The target is a Nif11 domain-containing protein from Acaryochloris, a genus of cyanobacteria; the sequence shown may cover only one domain of it. The binder is a nanobody, a single antibody domain that makes contact mostly through three loops, CDR1, CDR2 and CDR3. Numbering is sequential along each chain.

Target sequence: MSSSSLLLSRKDALHILSEERGRSPAHPLDPSLISKWCADLGFASGLQEFDEAQMAQLRAMNQHYFQGGSRIELLEKMRNPKWYQSPN

Starting binder: QVQLQESGGGLVQAGGSLRLSCAASGNISSSKSTGWYRQAPGKEREFVAAIYSIGKTMYADSVKGRFTISRDNAKNTVYLQMNSLKPEDTAVYYCASGAWTYWGQGTQVTVSS

Predicted starting complex, target first:
């Protein structure tokens, strides 16, 4: 069964982010993290779906914290508008 | 320890097809989210396609209907099927995985008119 979507739901995002942290489906990340991260990223309040660029930002934030980065370090990175794009 | 290896690039006439492969090794699994990006000389790297761990796919508007991303977990490989190629598709194509932490070295695709 093939399917595609232009947007990923909050449930999709939580699943992807949790898996990238090494979490099992039974022990996902706290769903409230998505709301907190959206606020830090400046996304619209109550955003329920994410395009590729928004998802890339959430994934980069997730990786930053997974590697032990601080919020202050992340906010400094985010001063570059392309901070979440691939490394060199 | 090599993590991602692209292959399948080459020279092709406009209207032709190529299939790119992104073979993962080490601790990287093709079941994780994988994306394809491309970079033409003098241009910024741009998104082409992604297949997420949940199985959903996304495509850049410029390639929708012409490119298809897929994966074969048994071979630990993600593919980009590129049909109806145009000269503007000429670029080095990179695959990325592991929340875009791991990148391949790239494979050249050249589309002649």
């Amino acid at each position: 069964m093939s399917s595609s979507s232009l947007l990923l739901s909050r449930k999709d995002a939580l699943h992807i982010l949790s898996e990238e942290r090494g979490r099992s489906p039974a022990h996902p990340l706290d769903p409230s993290l998505i709301s907190k991260w959206c606020a830090d990223l400046g996304f619209a309040s109550g955003l329920q779906e994410f395009d590729e660029a928004q998802m890339a930002q959430l994934r980069a934030m997730n990786q930053h914290y997974f590697q032990g980065g601080s919020r202050i370090e992340l906010l400094e990175k985010m001063r570059n508008p392309k901070w979440y794009q691939s490394p060199n | 320890q090599v993590q991602l290896q692209e292959s399948g690039g080459g020279l092709v006439q406009a209207g032709g097809s190529l299939r790119l492969s992104c073979a993962a090794s080490g601790n990287i699994s093709s079941s994780k989210s994988t994306g394809w990006y491309r970079q033409a000389p003098g241009k910024e790297r741009e998104f082409v396609a992604a297949i997420y761990s949940i199985g959903k796919t996304m495509y850049a508007d410029s390639v929708k209907g012409r490119f298809t991303i897929s994966r074969d977990n048994a071979k630990n490989t993600v593919y980009l099927q590129m049909n109806s190629l145009k000269p503007e598709d000429t670029a080095v194509y990179y695959c990325a995985s592991g929340a875009w932490t791991y990148w391949g070295q790239g494979t050249q695709v050249t589309v002649s008119s």

The site on the target combines helices and loops. The helical part offers Asp12, His15, Ile16, Glu19, Glu20, Glu52, Met55, Ala56, Arg59 and Gln63. The loops add Ser4 through Ser9, Phe50, Asp51, Lys82, Tyr84 and Ser86 through Asn88. It is a surface of greasy patches ringed by charge, much of it acidic.

In the starting model, the binder's CDR2 covers the target's Leu6 to Leu8, Asp12 and Ile16, while CDR1 and CDR3 reach Glu19, Arg59 and Gln63. Framework residues contribute too: the binder's Glu44 forms a salt bridge with the target's Lys82. The structures and the effects described here all come from computer prediction, and no experiment has confirmed any of them.

Each mutant below is built on the template, meaning the best design so far. Try to guess each answer before reading it.

The first mutant combines three changes: S53N and I54K in CDR2, and A99R in CDR3. In the template, Ser53 hydrogen-bonds to the target's Glu19, Ile54 packs against Asp12 and Ile16, and Ala99 rests on Gln63. What do the larger polar and charged side chains do?

Result: The mutant is expected to reduce affinity sharply, and the template stays. The model no longer places the binder with confidence, so there are no new contacts to read. Lysine may suit the greasy Ile16 poorly, but the three changes cannot be separated.

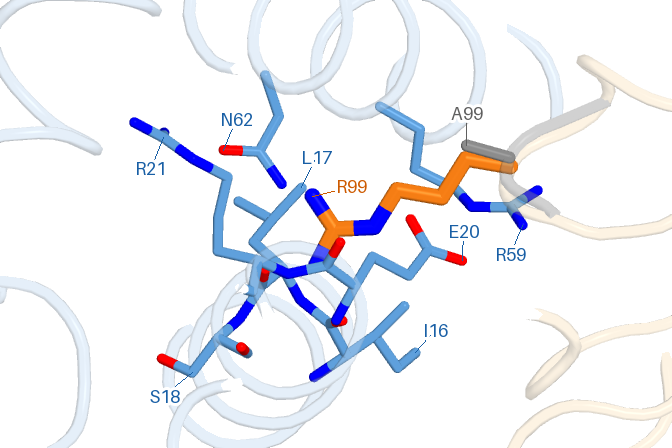
Close-up of A99R, laid onto the earlier design's pose, near target residues Glu20, Arg59 and Asn62, with the old side chain gray, the new one orange and the target blue. Throughout, dashed lines are the polar contacts of just the one model drawn; a bond that most other predictions lack is treated as absent in the text.

Next, S53N and I54K return, now joined by Y52I in CDR2. Tyr52 packs against the target's Leu8 and Ile16, beside the contacts of Ser53 with Glu19 and Ile54 with Asp12 and Ile16. Can isoleucine stand in for the tyrosine in this company?

Result: By the model, this mutant is far less likely to bind, and it is set aside. Its placement is too uncertain to yield contacts. Isoleucine is greasy but lacks the aromatic ring, which may matter; the shared changes leave that open.

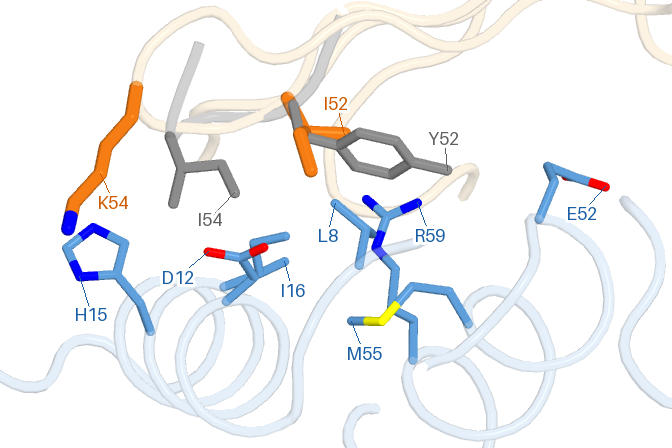
Close-up of Y52I and I54K, laid onto the earlier design's pose, near target residues Leu8, Asp12, Ile16 and Met55.

Now consider S33T in CDR1, S53P in CDR2 and T101V in CDR3. Ser33 only grazes the target's Ile16, Glu20 and Arg59, and Thr101 only grazes Gln63, but Ser53 holds its hydrogen bond to Glu19. What follows when all three change?

Result: The modelled interaction gets much weaker, so the template is unchanged. No trustworthy pose emerges. One plausible factor is that proline's side chain cannot form the hydrogen bond that serine's can, though the other two changes may share the blame.

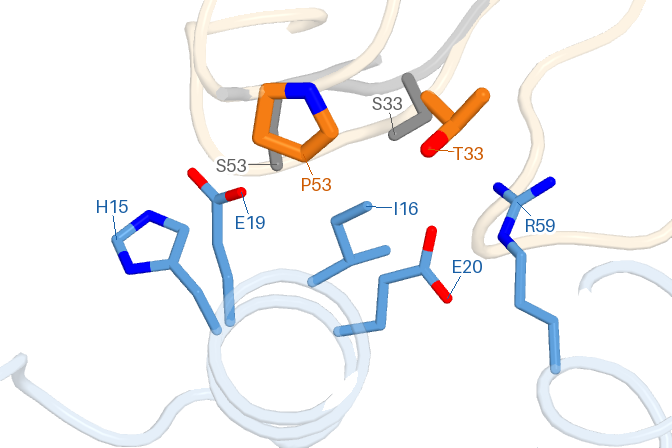
Close-up of S33T and S53P, laid onto the earlier design's pose, near target residues Ile16, Glu19, Glu20 and Arg59.

This mutant trims two side chains and swaps a third: K32L and S33N in CDR1, with Y52A in CDR2. Lys32 packs against the target's Glu19 and forms a salt bridge with it, Ser33 makes only light contact, and Tyr52 covers Leu8 and Ile16. How much does the interface depend on them?

Result: A large loss of affinity is expected, and the changes are dropped. The model cannot settle on a binding arrangement. Leucine has no charge to pair with Glu19, and alanine has little surface to offer Leu8 and Ile16; either loss could contribute.

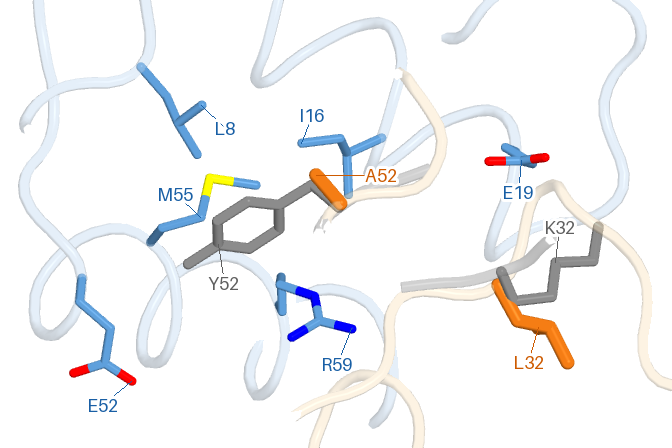
Close-up of K32L and Y52A, laid onto the earlier design's pose, near target residues Leu8, Ile16, Glu19 and Met55.

S53R stands alone. Ser53, in CDR2, hydrogen-bonds to the target's Glu19, an acidic residue. Does a positively charged arginine do better there?

Result: No; the change is expected to hurt badly, and Ser53 remains in the template. The predicted pose is not reliable enough to show where the arginine goes. Opposite charges should attract, so size is the likelier problem: arginine is far bulkier than serine.

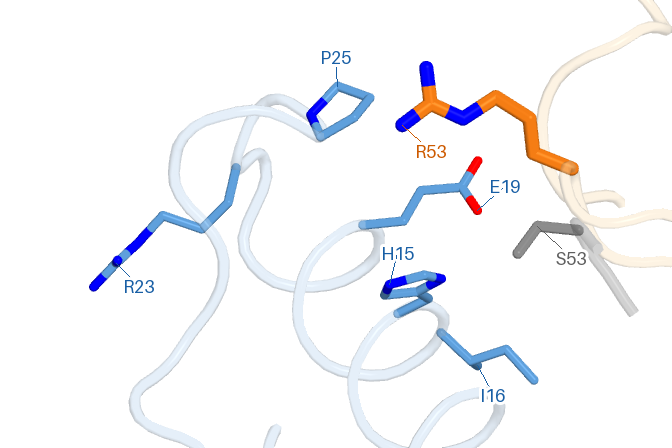
Close-up of S53R near target residues His15, Ile16, Glu19 and Arg23.

Another single change, K56I, also falls in CDR2. Lys56 packs against the target's Leu8 and Asp12 and forms a salt bridge with Asp12. Would a purely greasy side chain serve this mixed spot?

Result: This mutant is much less likely to bind, by the model, and the template keeps its lysine. Confidence in the pose is lost. Isoleucine can still offer greasy surface, but it carries no charge to pair with Asp12, which probably costs more than it gains.

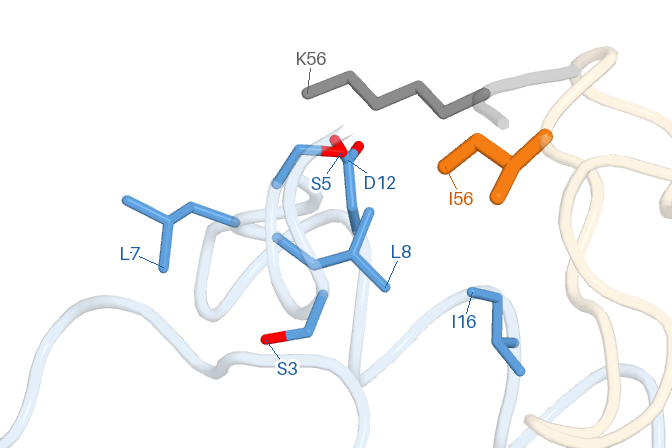
Close-up of K56I near target residues Leu7, Leu8, Asp12 and Ile16.

Attention turns to CDR3 with A99P, W100F and T101R together. Ala99 packs against the target's Gln63, Trp100 lies on Arg59, and Thr101 barely reaches Gln63. What does reshaping this stretch do?

Result: The mutant is expected to enhance affinity, and all three changes join the template. Pro99 now packs against both Glu20 and Gln63, while Phe100 has no steady contact and Arg101 only grazes Pro87. Elsewhere, Lys32 gives up its packing and salt bridge with Glu19. The contacts alone do not account for the gain, nor show which change earns it.

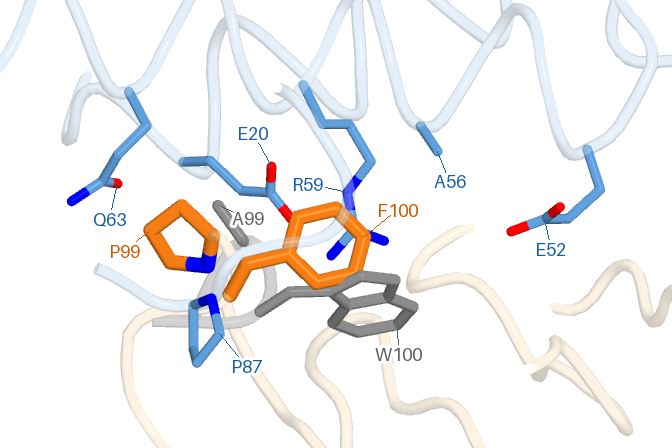
Close-up of W100F and A99P near target residues Glu20, Arg59, Gln63 and Pro87.

In the new template, Ile54 of CDR2 packs against the target's Asp12, His15 and Ile16. I54W puts a much larger aromatic side chain there. Does more surface mean a better fit?

Result: The modelled interaction gets far weaker, and Ile54 stays. The model offers no dependable pose. Tryptophan is probably too large for the space that isoleucine fills.

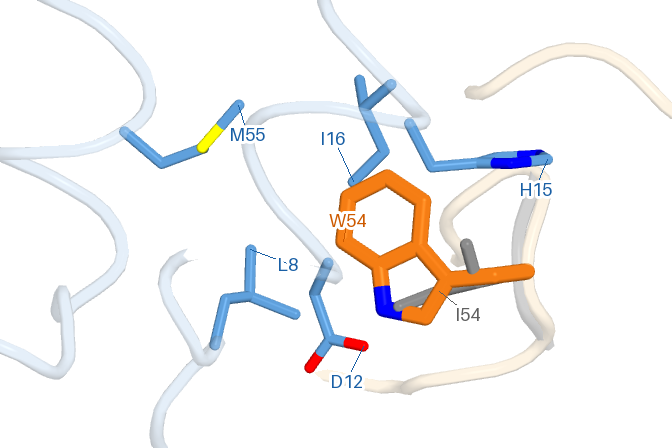
Close-up of I54W, laid onto the earlier design's pose, near target residues Leu8, Asp12, His15 and Ile16.

S53L tests position 53 alone again. The serine hydrogen-bonds to the target's Glu19; leucine is larger and entirely greasy. Which property counts here?

Result: Affinity is expected to fall steeply, so the template does not change. Yet Leu53 packs against Glu19 and Glu20, Ser33 gains a hydrogen bond to Glu20, Tyr37 packs on Glu52, and Tyr52 reaches Met55. More contacts do not mean a better score. A likely cost is the lost hydrogen bond, since leucine's side chain cannot make one to the acid.

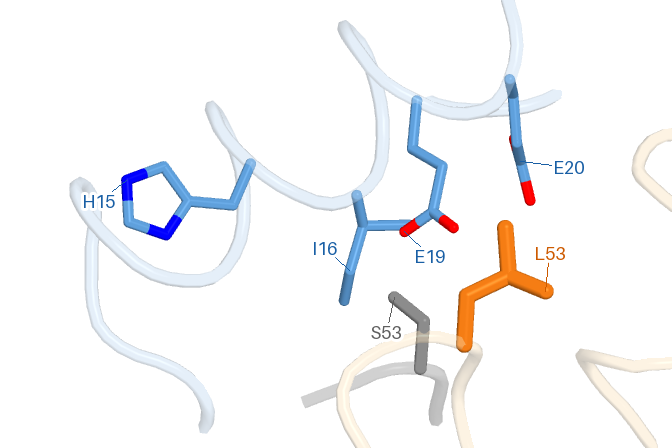
Close-up of S53L near target residues His15, Ile16, Glu19 and Glu20.

Three lightly engaged positions change next: K32Y in CDR1, T57I in CDR2 and F100R in CDR3. In the template, Lys32 and Thr57 only brush the target's Glu19 and Ser5, and Phe100 has no steady contact. Are such positions free to vary?

Result: Not in this combination, which is predicted to bind far less well and is not carried forward. The pose becomes unreliable. The template's contacts do not explain so large a drop, and the three changes cannot be told apart.

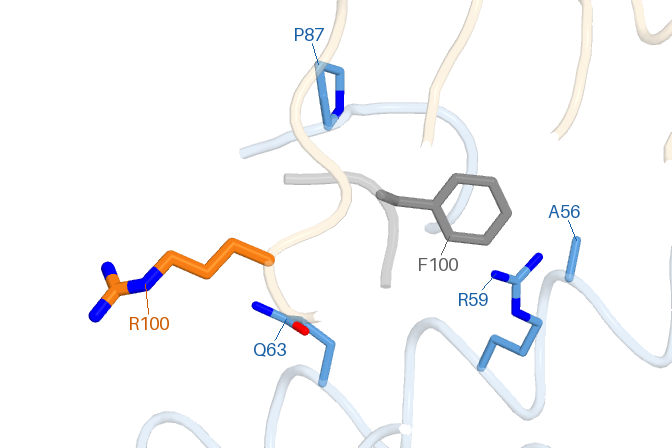
Close-up of F100R, laid onto the earlier design's pose, near target residues Ala56, Arg59, Gln63 and Pro87.

Now CDR2 takes Y52D, S53D and I54M at once. Tyr52 packs on the target's Leu8 and Ile16, Ser53 hydrogen-bonds to Glu19, and Ile54 packs on Asp12, His15 and Ile16. How do two new acids fare?

Result: A severe loss is expected, and the template stands. No confident arrangement is found. Negative charges placed near the target's Asp12 and Glu19 would tend to be repelled, a likely reason that still leaves methionine's part unknown.

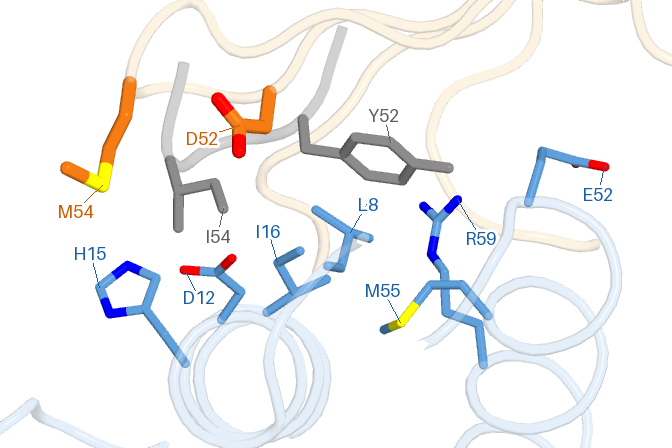
Close-up of Y52D and I54M, laid onto the earlier design's pose, near target residues Leu8, Asp12, His15 and Ile16.

Another mutant pairs S53D and K56R in CDR2 with P99W in CDR3. Ser53 bonds to the target's Glu19, Lys56 packs on Leu8 and Asp12 and pairs with Asp12's charge, and Pro99 packs on Glu20 and Gln63. Does keeping a positive charge at 56 preserve binding?

Result: Not here: the mutant is far less likely to bind, by the model, and the template is retained. Its pose cannot be trusted. Aspartate facing Glu19 sets like charges together, but the bulky tryptophan or the arginine may also matter.

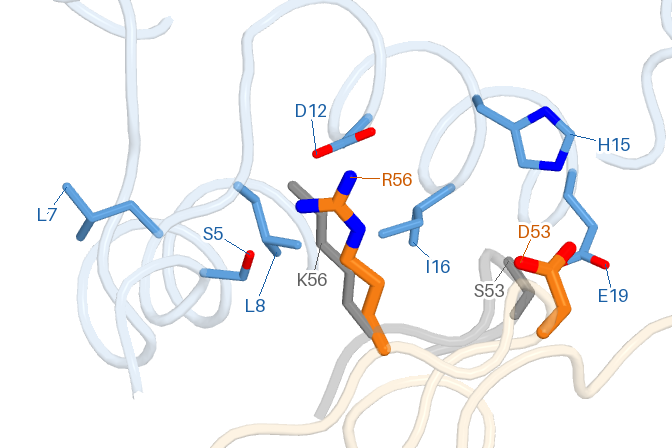
Close-up of K56R and S53D, laid onto the earlier design's pose, near target residues Leu8, Asp12, Ile16 and Glu19.

M58Y changes one residue of CDR2. Met58 packs against the target's Leu6, Leu7, Leu8, Asp51 and Glu52, a broad and mostly greasy contact. Is tyrosine, a common interface residue, a good substitute?

Result: The change is expected to hurt severely, and Met58 is kept. The model loses its confident pose. Tyrosine is bulkier, more rigid and more polar than methionine, which may suit this leucine-rich patch less well.

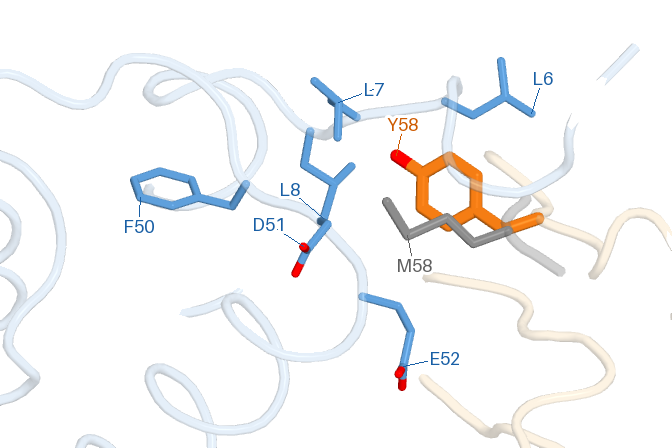
Close-up of M58Y near target residues Leu6, Leu7, Leu8, Asp51 and Glu52.

Three conservative changes come together: I54V and K56R in CDR2, and F100L in CDR3. Ile54 packs on the target's Asp12, His15 and Ile16, Lys56 packs on Leu8 and Asp12 with a salt bridge to Asp12, and Phe100 lacks steady contact. Does similar chemistry give a similar result?

Result: Far from it; a large drop in affinity is predicted, and none of the changes is adopted. Val54 keeps the same three partners, Arg56 retains the salt bridge and packs on Leu6 and Leu8, Leu100 grazes Ala56, Tyr84 and Ser86, and Pro99 gains packing on Arg59. These contacts do not explain the loss.

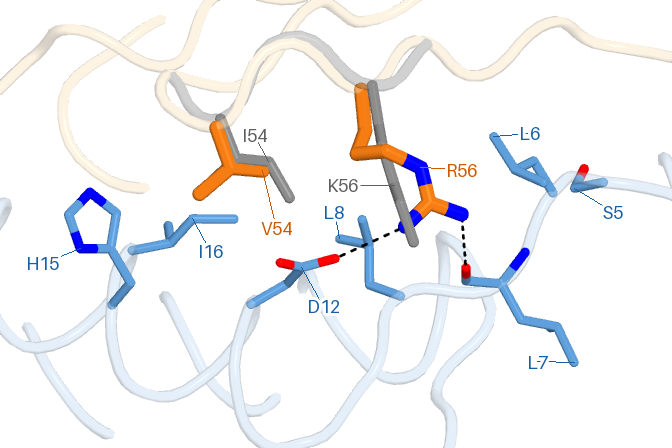
Close-up of K56R and I54V near target residues Leu6, Leu8, Asp12, His15 and Ile16.

I54H isolates position 54. The isoleucine packs on the target's Asp12, His15 and Ile16, and histidine could add polar contact with the acid. Is that a fair trade?

Result: The modelled interaction gets weaker, a plain loss rather than a drastic one, and isoleucine remains. His54 does hydrogen-bond to Asp12 and still packs on His15 and Ile16. Histidine's greater polarity may make it a poorer partner for Ile16, outweighing the new bond.

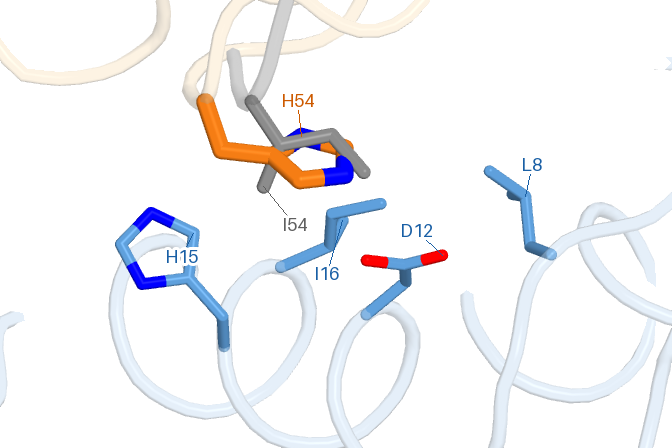
Close-up of I54H near target residues Leu8, Asp12, His15 and Ile16.

This mutant joins S29F in CDR1 with F100W and R101T in CDR3. Neither Ser29 nor Phe100 has steady contact with the target, and Arg101 only grazes Pro87. Can a tryptophan at 100 find something to hold?

Result: It can, yet the mutant is expected to reduce affinity, and the template is unchanged. Trp100 hydrogen-bonds to the backbone of Tyr84 and packs on Tyr84, Gln85, Ser86 and Pro87; Pro99 adds packing on Arg59. Phe29 still touches nothing steadily, and Thr101 only brushes Gln63. The added contacts leave the loss unexplained.

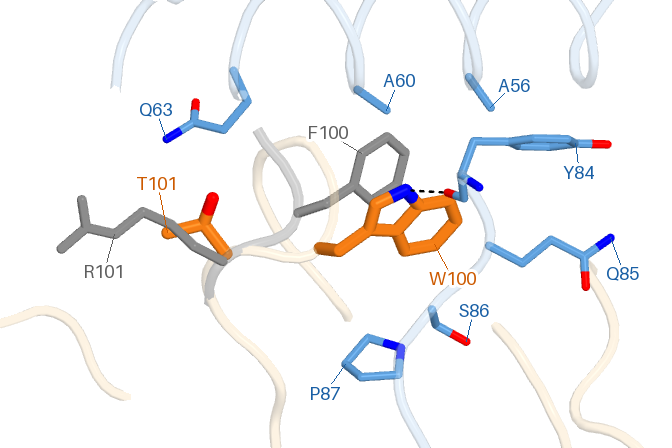
Close-up of F100W and R101T near target residues Tyr84, Gln85, Ser86 and Pro87.

K56N is a single change at the CDR2 lysine that packs on the target's Leu8 and Asp12 and pairs with Asp12. Asparagine is polar, but shorter and uncharged. Is polarity enough?

Result: It does not appear to be: binding is predicted to weaken greatly, and Lys56 stays in place. The pose is no longer dependable. Asparagine cannot form a salt bridge with Asp12 and has less surface to lay on Leu8.

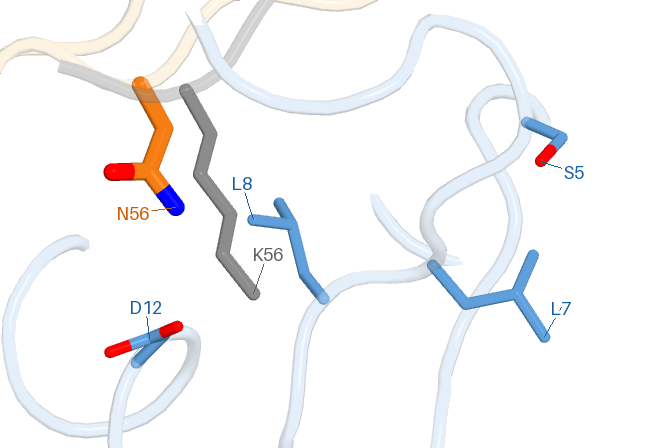
Close-up of K56N near target residues Ser5, Leu7, Leu8 and Asp12.

K56I comes back, now with F100N and R101T in CDR3. Lys56 has its packing and salt bridge at the target's Asp12, Phe100 has no steady partner, and Arg101 barely meets Pro87. Does the altered CDR3 make isoleucine acceptable at 56?

Result: The mutant is expected to bind much more weakly, and the template holds. The binder shifts on the target. Ile56 packs only on Asp12, and Asn100 and Thr101 merely graze Ser86. Ser33 hydrogen-bonds to Arg59, which Tyr52 and Pro99 also pack against, but Ile54 leaves Asp12 and Met58 leaves Leu7. The missing charge at 56 is again a likely factor, though not an isolated one.

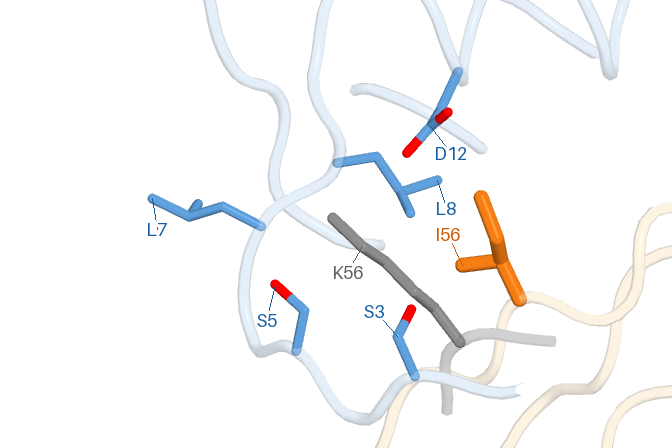
Close-up of K56I near target residues Ser5, Leu7, Leu8 and Asp12.

Y52W changes a single CDR2 residue. Tyr52 packs on the target's Leu8 and Ile16, with Met55 and Arg59 nearby. What does a larger aromatic side chain do?

Result: The change is expected to help, and Trp52 enters the template. It keeps Leu8 and Ile16 and also packs on Met55 and Arg59. Its larger aromatic surface is the likely reason.

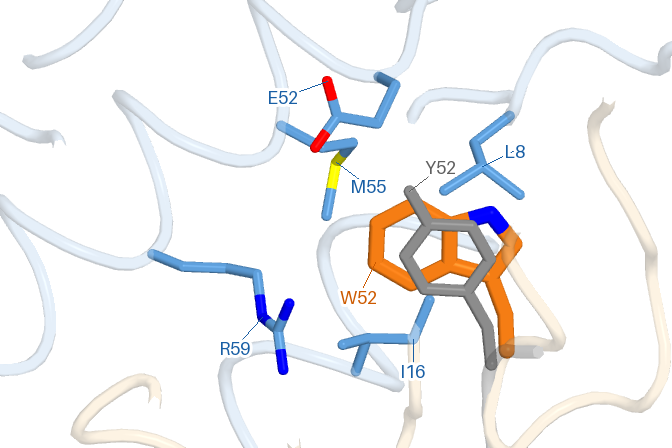
Close-up of Y52W near target residues Leu8, Ile16, Met55 and Arg59.

This last template is the best design overall. It carries Y52W, A99P, W100F and T101R, and is predicted to bind much more strongly than the starting binder.

Final design: QVQLQESGGGLVQAGGSLRLSCAASGNISSSKSTGWYRQAPGKEREFVAAIWSIGKTMYADSVKGRFTISRDNAKNTVYLQMNSLKPEDTAVYYCASGPFRYWGQGTQVTVSS

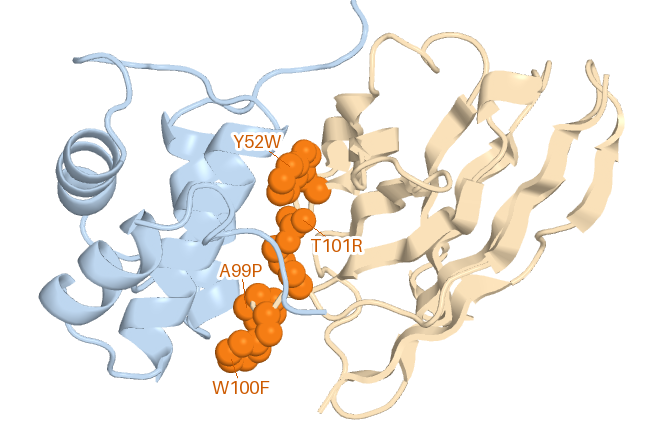
The whole final complex, with the target pale blue, the binder pale orange, and the side chains that differ from the start shown as orange spheres.

What does this target want from a binder? The predictions favor a CDR2 that matches greasy and acidic patches residue by residue. Position 52 favors a large aromatic side chain: tryptophan improves on tyrosine by itself, while isoleucine, alanine and aspartate appear only in losing combinations. Position 53 favors small serine, which hydrogen-bonds to the target's Glu19. Arginine and leucine each fail alone there, and asparagine, proline and aspartate fail in company.

Position 54 favors isoleucine against the target's Asp12, His15 and Ile16; tryptophan and histidine are both worse alone, tryptophan by more. Position 56 favors lysine, which pairs with Asp12 and also covers leucines. Isoleucine and asparagine lose heavily there, while arginine, tried only alongside other changes, remains unresolved. Position 58 favors methionine over tyrosine against Leu6 to Leu8.

CDR3 is less clear. Proline, phenylalanine and arginine at 99 to 101 help as a set, with no individual credit established, and later variants that altered part of the set came with other changes. In CDR1, no change is tested alone. The framework contacts, such as Glu44 with the target's Lys82, are never varied, so keeping them is prudent rather than proven.

What to avoid, on these predictions, is bulk at 53 or 54, loss of positive charge at 56, and judging a design by its number of contacts: several mutants gain contacts and are still expected to bind less well.